The binder covered a patch made largely of loops on a DUF1573 domain-containing protein from Lewinella sp. 4G2. Exposed prolines and a leucine lay there among acidic and basic side chains. The binder was a 118-residue nanobody, numbered sequentially along its chain. Every structure and outcome here came from computation, and none was measured in a laboratory.

Target: MLFALLLTVISWSQQADLPVQWVGNKDVVLGTIPRGEDHTITYQFRNLTDGPLLIENVRTSCGCTSSDWEERPVAPDSFGSINVTYDSTKRGYFRKNVKVFFVGHRGGHRLSLSGFVE

Starting nanobody: QVQLVETGGGLVQPGGSLKLSCAASGSSVSSYIMGWYRQAPGKQRELVATMLPNGKTFSEDSVKGRFTISRDNAKNTVYLQMNSLKPEDTAVYYCNAYDVSSLRPSYWGQGTQVTVSS

The two are predicted to dock like this:
Amino acid sequence: MLFALLLTVISWSQQADLPVQWVGNKDVVLGTIPRGEDHTITYQFRNLTDGPLLIENVRTSCGCTSSDWEERPVAPDSFGSINVTYDSTKRGYFRKNVKVFFVGHRGGHRLSLSGFVE
Amino acid sequence: QVQLVETGGGLVQPGGSLKLSCAASGSSVSSYIMGWYRQAPGKQRELVATMLPNGKTFSEDSVKGRFTISRDNAKNTVYLQMNSLKPEDTAVYYCNAYDVSSLRPSYWGQGTQVTVSS
């Protein structure tokens, strides 16, 4: 009984320190998409901090995936967004990771994009 | 730890100008993300302008082209130049220092009233 209570307390503390709340799915599934068309997905987040929040960098797993975001700081309790575009030139299954870093916050936030190019 | 005092508020006619000052003591303004916020009666406090430690500045869309944040490191002071003032700019204006090296400390001034009316 004591060990189970300790584990639940540790879990809650880690979640309470996140600077953002992601809106909707972090793992977007496109399904079947046609070859040769760019596909853009928007990931949204709410700033949970009490100060202006800036995106420091967005890392993609390959050159076939690009990202775009506005450099404007996101006000407290306001929403920011990141556009991720996938170049669908290679047929078959794909799964791409996108990692978002915020100025002054340790660690990256993992997002994903997957589907099947016909 | 930083202490902030805002000055320069007052009554001004529509189309007029004011320059607000935020005098800092205890720490350099260049160590923080400096911000101007405003709160109109019955509304939530909103971000107006931001200055990063490296000097890069942002103005929110509602005031873009009319308000400019600046600083004087020798006087340890941040300014908000407010031009083409409108009745909707009427609010208490607050200076904020946000510590990028610590996840959570936010330091506020007491605010200065700006009133735009005929």

At the start, the binder's I33, L47 and T50 gathered around target P52. In CDR2, L52 lay against target L54, F58 against R72 and P73, and K56 formed a salt bridge with E71. Binder S59, E60 and D61 made polar contacts with target R72. In CDR3, Y98 rested on target D50 and G51, and L103 on H105. Each round was compared with the baseline, the best design up to then.

## Round 1

The F58→L + R104→D change seemed to hurt predicted binding badly. Binder F58 had covered target R72 and P73, whereas R104 only grazed D50. The variant could not be placed with confidence. A lost aromatic face or a new negative charge near D50 might each have contributed.

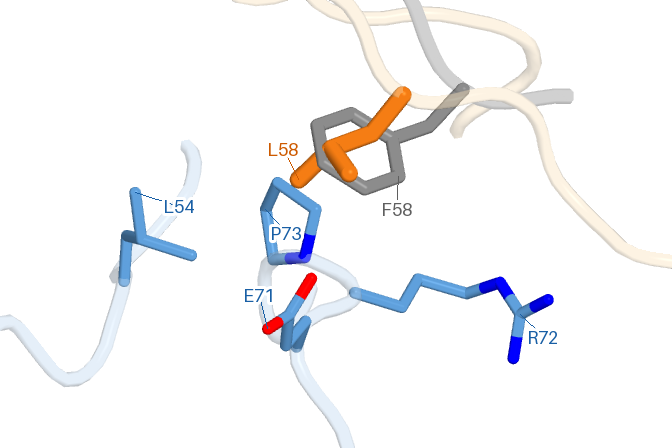
F58→L beside target L54, E71, R72 and P73, with the old side chain gray, the new one orange and target residues blue. Here and below, any dashes link polar atoms that lie close in one sampled model; a bond that most other predictions lack is treated as absent in the text.

## Round 2

T50→F + Y98→F was likely a major setback for predicted binding, and no reliable pose emerged. In CDR2, a bulky ring replaced the small threonine against target P52 and P73. In CDR3, the tyrosine over target D50 and G51 lost its hydroxyl. Crowding was plausible, but the two effects could not be separated.

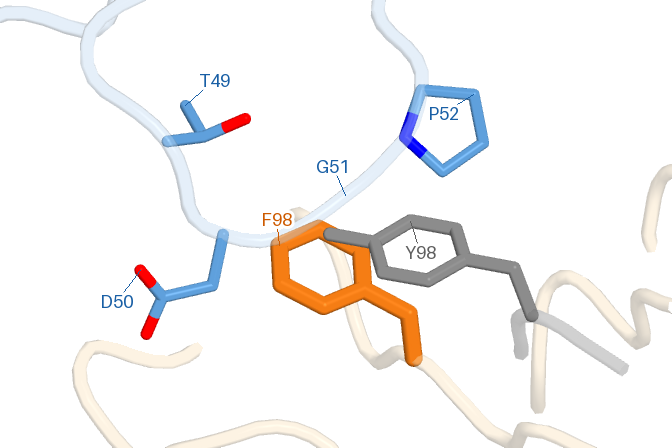
Y98→F with target T49, D50, G51 and P52.

## Round 3

The binder with I33→V + T50→S was expected to bind far less avidly than the baseline. Both original side chains, in CDR1 and CDR2, had touched target P52, and each lost a methyl group. The pose became uncertain, perhaps because too little nonpolar surface remained around that proline.

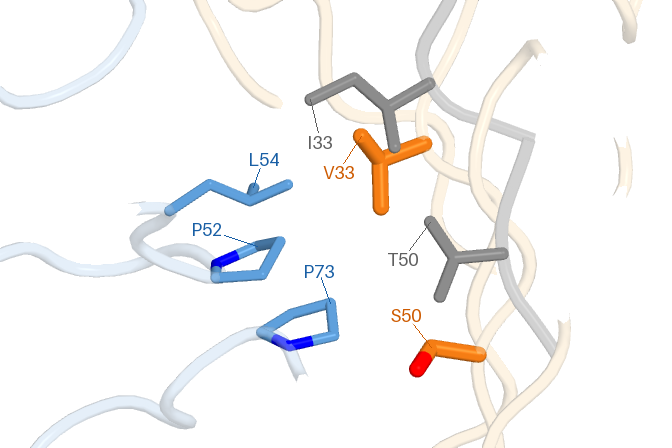
I33→V + T50→S around target P52, L54 and P73.

## Round 4

As a variant of the baseline, Y98→R was a much weaker binder in the prediction. Arginine might have paired with target D50, but no dependable complex formed. In the starting pose, a flexible cation apparently could not stand in for the ring lying over D50 and G51.

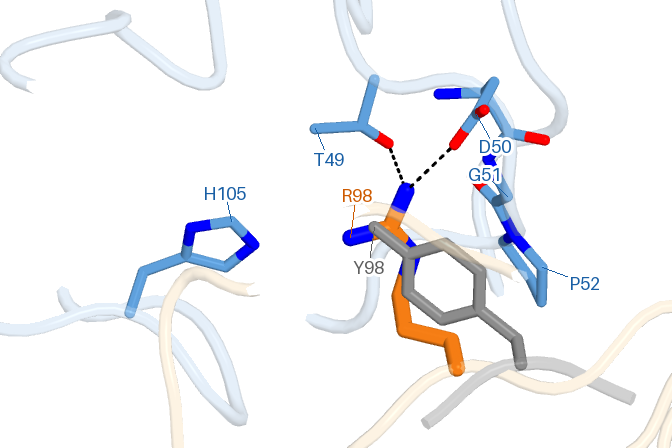
Y98→R near target D50, G51, P52 and H105.

## Round 5

With F58→W + Y98→L, modelled binding suffered heavily. The ring against target R72 and P73 grew, while the one over D50 and G51 gave way to a branched aliphatic chain. Without a trustworthy pose, neither substitution could be singled out.

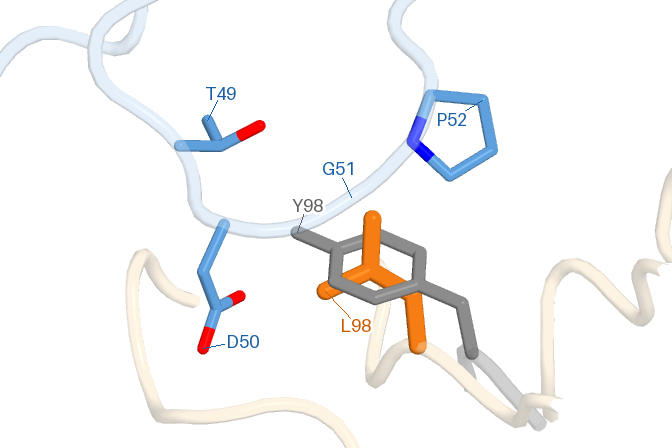
Y98→L beside target T49, D50, G51 and P52.

## Round 6

The F58→Y + S106→G change seemed to do little to predicted binding. Binder Y58 kept target P73 and met L54 in place of R72. In CDR3, S106 had only brushed target D50, while G106 made a backbone hydrogen bond to it. Tyrosine's similar ring appeared acceptable, although opposing effects could have cancelled. Neither substitution was kept.

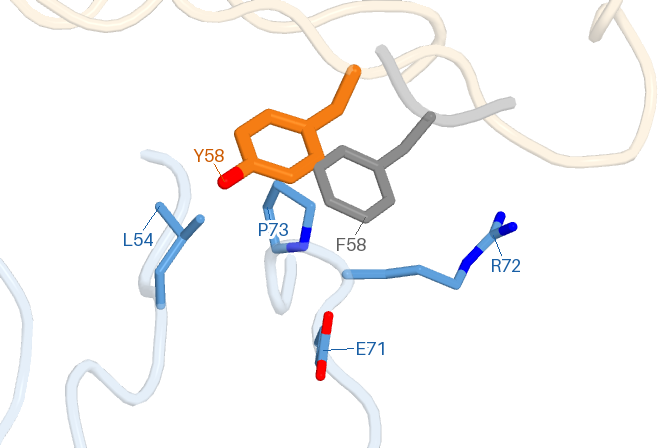
F58→Y among target L54, E71, R72 and P73.

## Round 7

S59→I + Y98→R + R104→L was likely a large step back in modelled binding, leaving no credible pose. Binder S59 had bonded to target R72 through its backbone, which isoleucine could in principle still do, and R104 had scarcely met D50. Y98→R had already been damaging alone and may have been enough here.

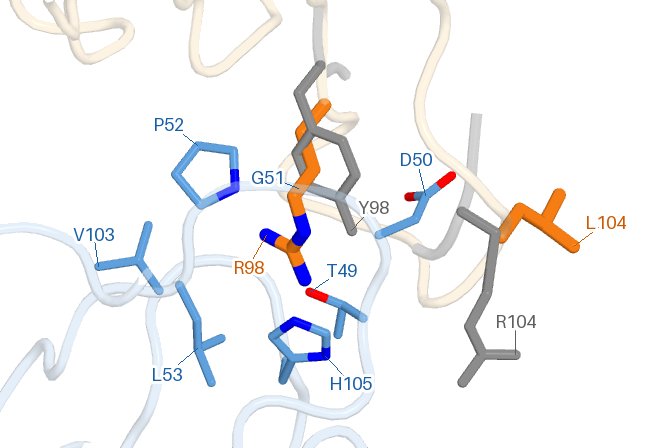
Y98→R + R104→L near target T49, D50, G51 and H105.

## Round 8

The binder with V100→N was predicted to bind less avidly than the baseline. This CDR3 valine had only skimmed target G104, yet the asparagine variant had no well-defined pose. So faint a contact did not explain the loss, though a polar amide may have suited the spot poorly.

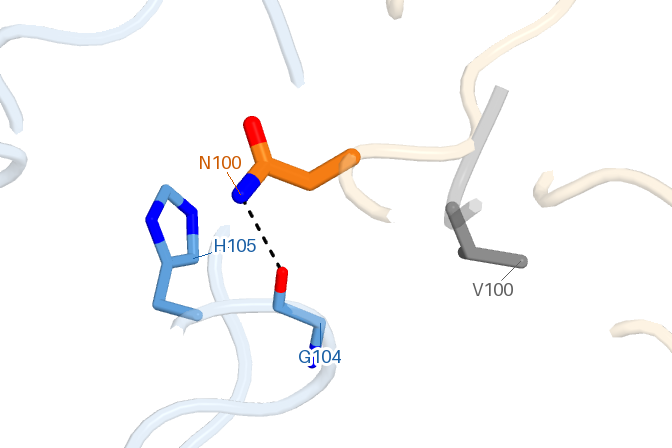
V100→N next to target G104 and H105.

## Round 9

Y98→N gave a far weaker binder than the baseline, as computed, and its placement was unresolved. A short amide offered hydrogen bonding but little surface to lay over target D50 and G51. The starting arrangement seemed to depend on something tyrosine supplied.

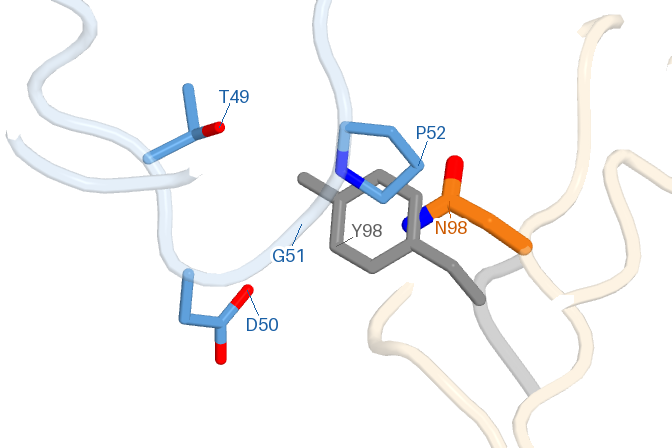
Y98→N with target T49, D50, G51 and P52.

## Round 10

On F58→Y + Y98→K + R104→H, predicted binding fell sharply, with no convincing pose. Binder Y58 had been tolerated in round 6, and R104 had made little contact with the target. Suspicion therefore fell on exchanging the ring over target D50 and G51 for lysine, though this was not isolated.

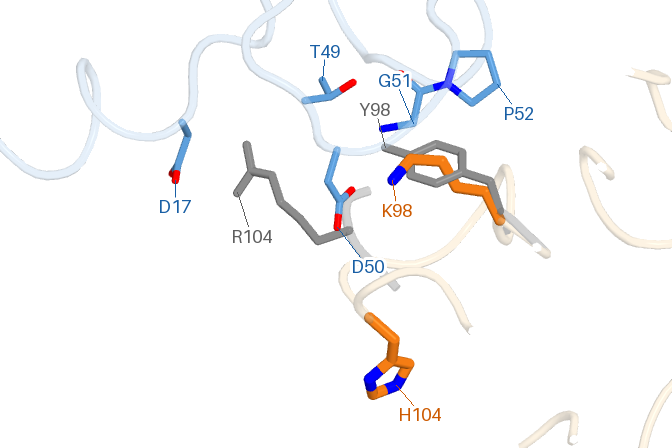
Y98→K + R104→H, laid onto the earlier design's pose, near target D17, T49, D50 and G51.

## Round 11

The F58→L change seemed to do great harm to predicted binding, and the complex could no longer be modelled reliably. Leucine kept the position hydrophobic but lacked the flat face that had met target R72 and P73. Proline rings often stack well against aromatics, a plausible reason for the loss. This substitution alone could have accounted for round 1.

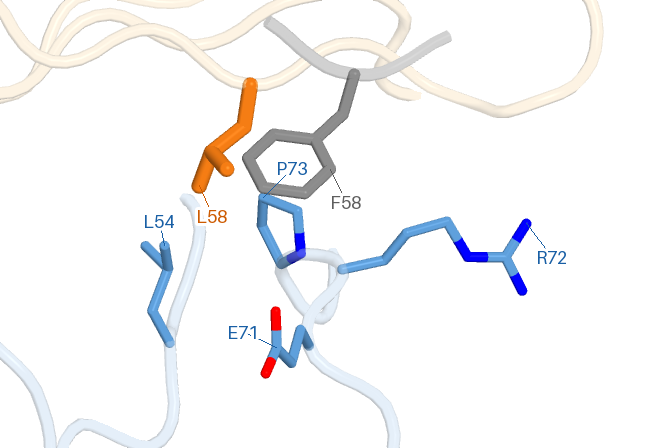
F58→L facing target L54, E71, R72 and P73.

## Round 12

L52→F + Y98→Q was likely a large improvement in predicted binding, and it became the baseline. Binder L52 had touched only target L54, but F52 spread across P52, L53, L54, P73 and V103. Q98 just brushed the target from T49 to P52, where tyrosine had lain firmly on D50 and G51.

The pose shifted. Binder N54 gained target V103, and K56 settled on L54 while losing its salt bridge to E71. Binder L47 left target A75, and T50 left P73. The broad nonpolar footing of F52 may have made the tyrosine dispensable, but neither substitution was tested alone.

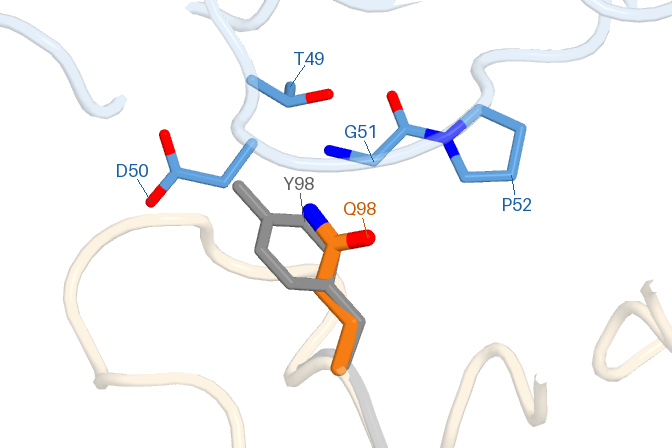
Y98→Q beside target T49, D50, G51 and P52, with the old binder laid onto the new pose.

## Round 13

The binder with S101→A + L103→Y was expected to bind about as avidly as the baseline. In CDR3, position 101 had no stable contact either way. L103, now against target D17, became a tyrosine against Q15 and L48, while binder E60 lost its salt bridge to R72. The exchange brought no net benefit and was dropped.

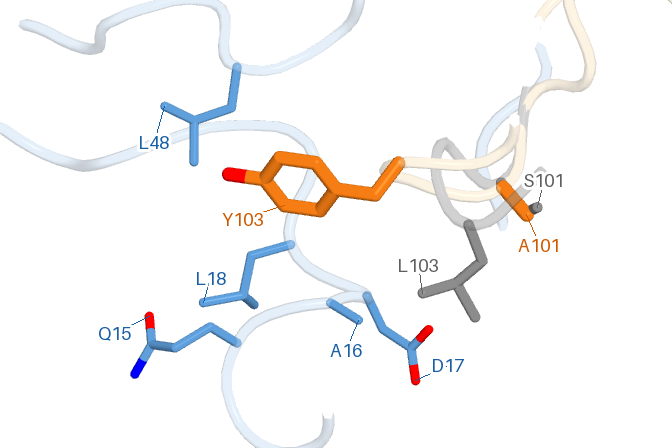
L103→Y + S101→A near target Q15, D17 and L48, with the old binder laid onto the new pose.

## Round 14

As a variant of the baseline, S102→R + R104→Y + P105→K was a stronger predicted binder, and all three were carried forward. Binder R104 had had no lasting partner, whereas Y104 lay on target T49 and hydrogen-bonded to the backbone of L18. S102 had grazed target D17, but neither R102 nor position 105, before or after, held a steady contact.

Binder S59 and E60 lost their bonds to target R72, suggesting that these were expendable. Tyrosine's combination of ring and hydroxyl offered the most visible explanation for the gain, though changes in loop shape could also have contributed.

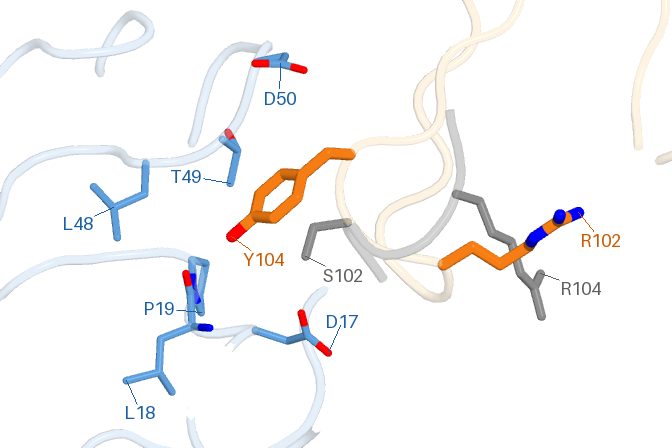
R104→Y + S102→R near target D17, L18 and T49, with the old binder laid onto the new pose.

## Round 15

With I33→V + F52→L + F58→Y, computed binding suffered severely and the pose was left in doubt. Binder I33 had barely reached target P52 and V103, and tyrosine at 58 had been tolerated earlier. Shrinking F52, which spanned target P52 to L54 along with P73 and V103, was the likeliest cause, though not a proven one.

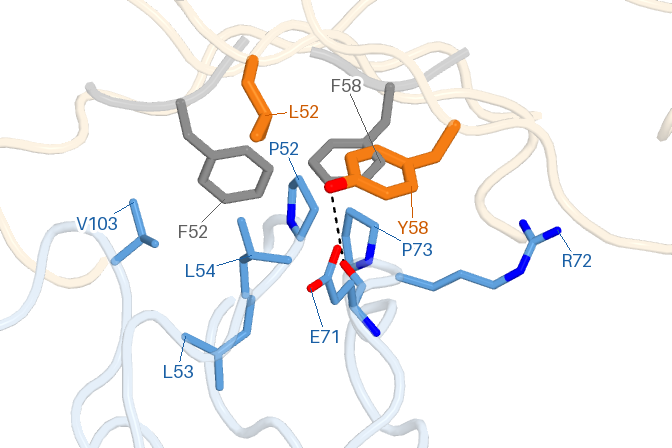
F52→L + F58→Y among target P52, L54, R72, P73 and V103.

## Round 16

The F58→S change seemed to hurt predicted binding greatly. Phenylalanine had covered target L54, R72 and P73, and serine retained only P73. Binder F52 also lost target L53, and a new contact between binder L103 and target A16 did not compensate. The shifted pose, too, appeared to need a broad ring at 58.

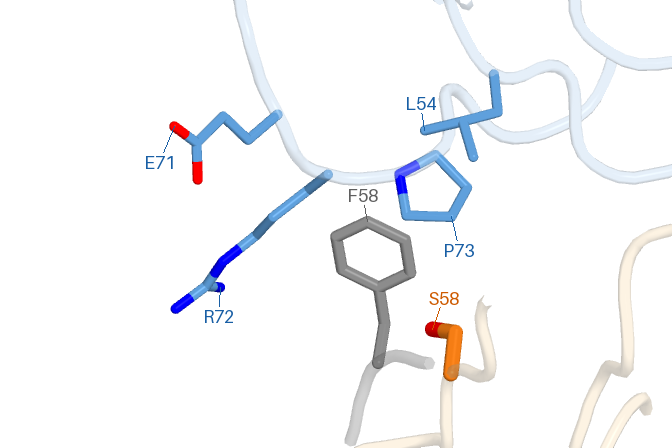
F58→S with target L54, E71, R72 and P73.

## Round 17

T50→V + N54→I + L103→N was likely a serious setback for modelled binding. Binder V50 only skimmed target P52 and P73, where threonine had sat firmly on P52. I54 kept target V103, and N103 remained marginal near D17 and D50.

Elsewhere, binder L47, F52 and K56 lost their hold on target P52, L53 and L54, respectively. Binder F58 reached target E71, D61 paired with R72, and Q98 bonded to the D50 backbone. These gains apparently did not offset the looser nonpolar packing.

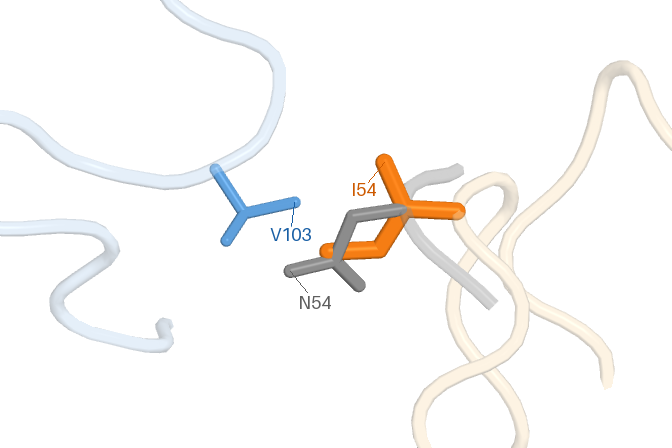
N54→I against target V103.

## Round 18

The binder with F52→L + F58→V + Y104→F was predicted to bind much less avidly than the baseline, and it had no secure pose. Both CDR2 rings over target L54 and P73 were gone, as was the CDR3 hydroxyl that could bond to target L18. Earlier losses at 58 made the rings the stronger suspects, so the hydroxyl's value stayed unknown.

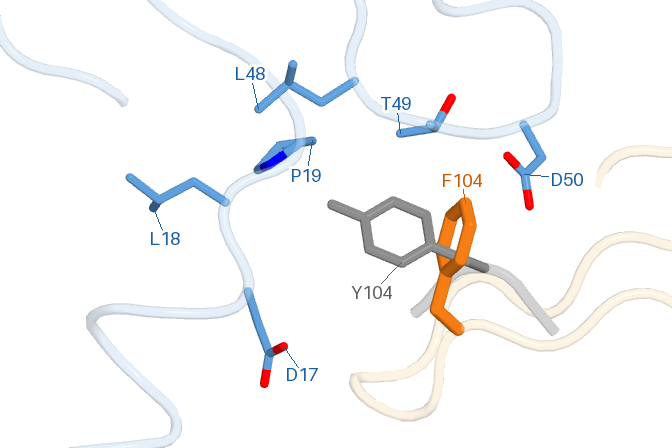
Y104→F, laid onto the earlier design's pose, near target L18, P19 and T49.

## Round 19

L103→I gave a stronger binder than the baseline in the prediction, and it was kept. Leucine had barely met target D17, isoleucine had no persistent contact, and binder F52 lost target L53. The contacts did not explain the gain; a β-branched residue may have steadied CDR3.

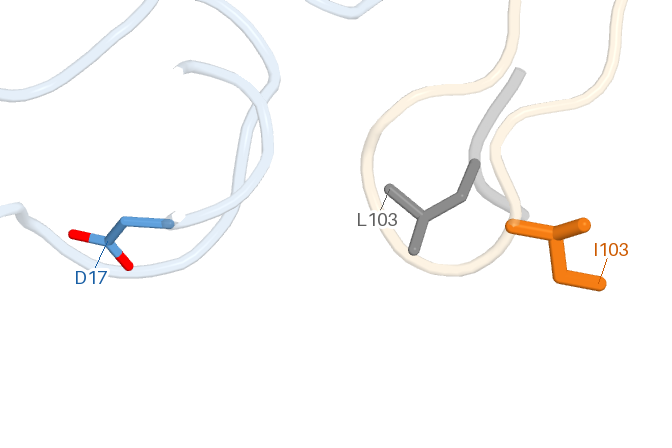
L103→I near target D17.

## What the predictions favored

The best design carried L52→F + Y98→Q + S102→R + L103→I + R104→Y + P105→K. It had a confidently modelled interface and was predicted to bind far better than the starting nanobody.

Final nanobody: QVQLVETGGGLVQPGGSLKLSCAASGSSVSSYIMGWYRQAPGKQRELVATMFPNGKTFSEDSVKGRFTISRDNAKNTVYLQMNSLKPEDTAVYYCNAQDVSRIYKSYWGQGTQVTVSS

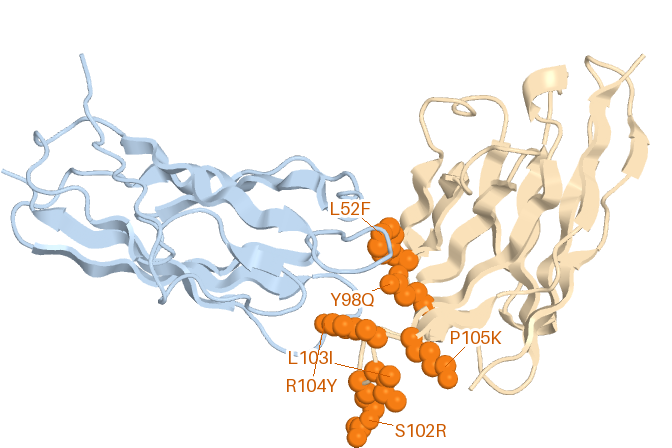
The whole final complex, with the target pale blue, the binder pale orange and side chains that differ from the start as orange spheres.

The predictions favored aromatic cover for the nonpolar patch formed by target P52, L54, P73 and V103. Binder F52 spanned that patch, and F58 joined it on L54 and P73. The evidence was most direct at 58, where leucine and serine were each damaging alone. Around these rings, binder L47 and T50 held target P52, N54 met V103, and K56 lay on L54, again paired with E71.

In CDR3, the final model placed V100 against target G104 and H105, with Y104 packing on and hydrogen-bonding to H105. That differed from its partners in round 14, so the tyrosine's exact role was less certain. Isoleucine was preferred to leucine at 103. Glutamine at 98 was supported only alongside F52, in the shifted pose.

Salt bridges to target R72 appeared dispensable. Binder K64 and R102 remained near the like charges of target R72 and R106, and relieving them went untested. The predictions argued against small or aliphatic residues at 52 and 58, against asparagine at 100, and against trading packing on target P52 and L54 for polar contacts. Caution also applied to T50, since every combination that replaced it fared far worse.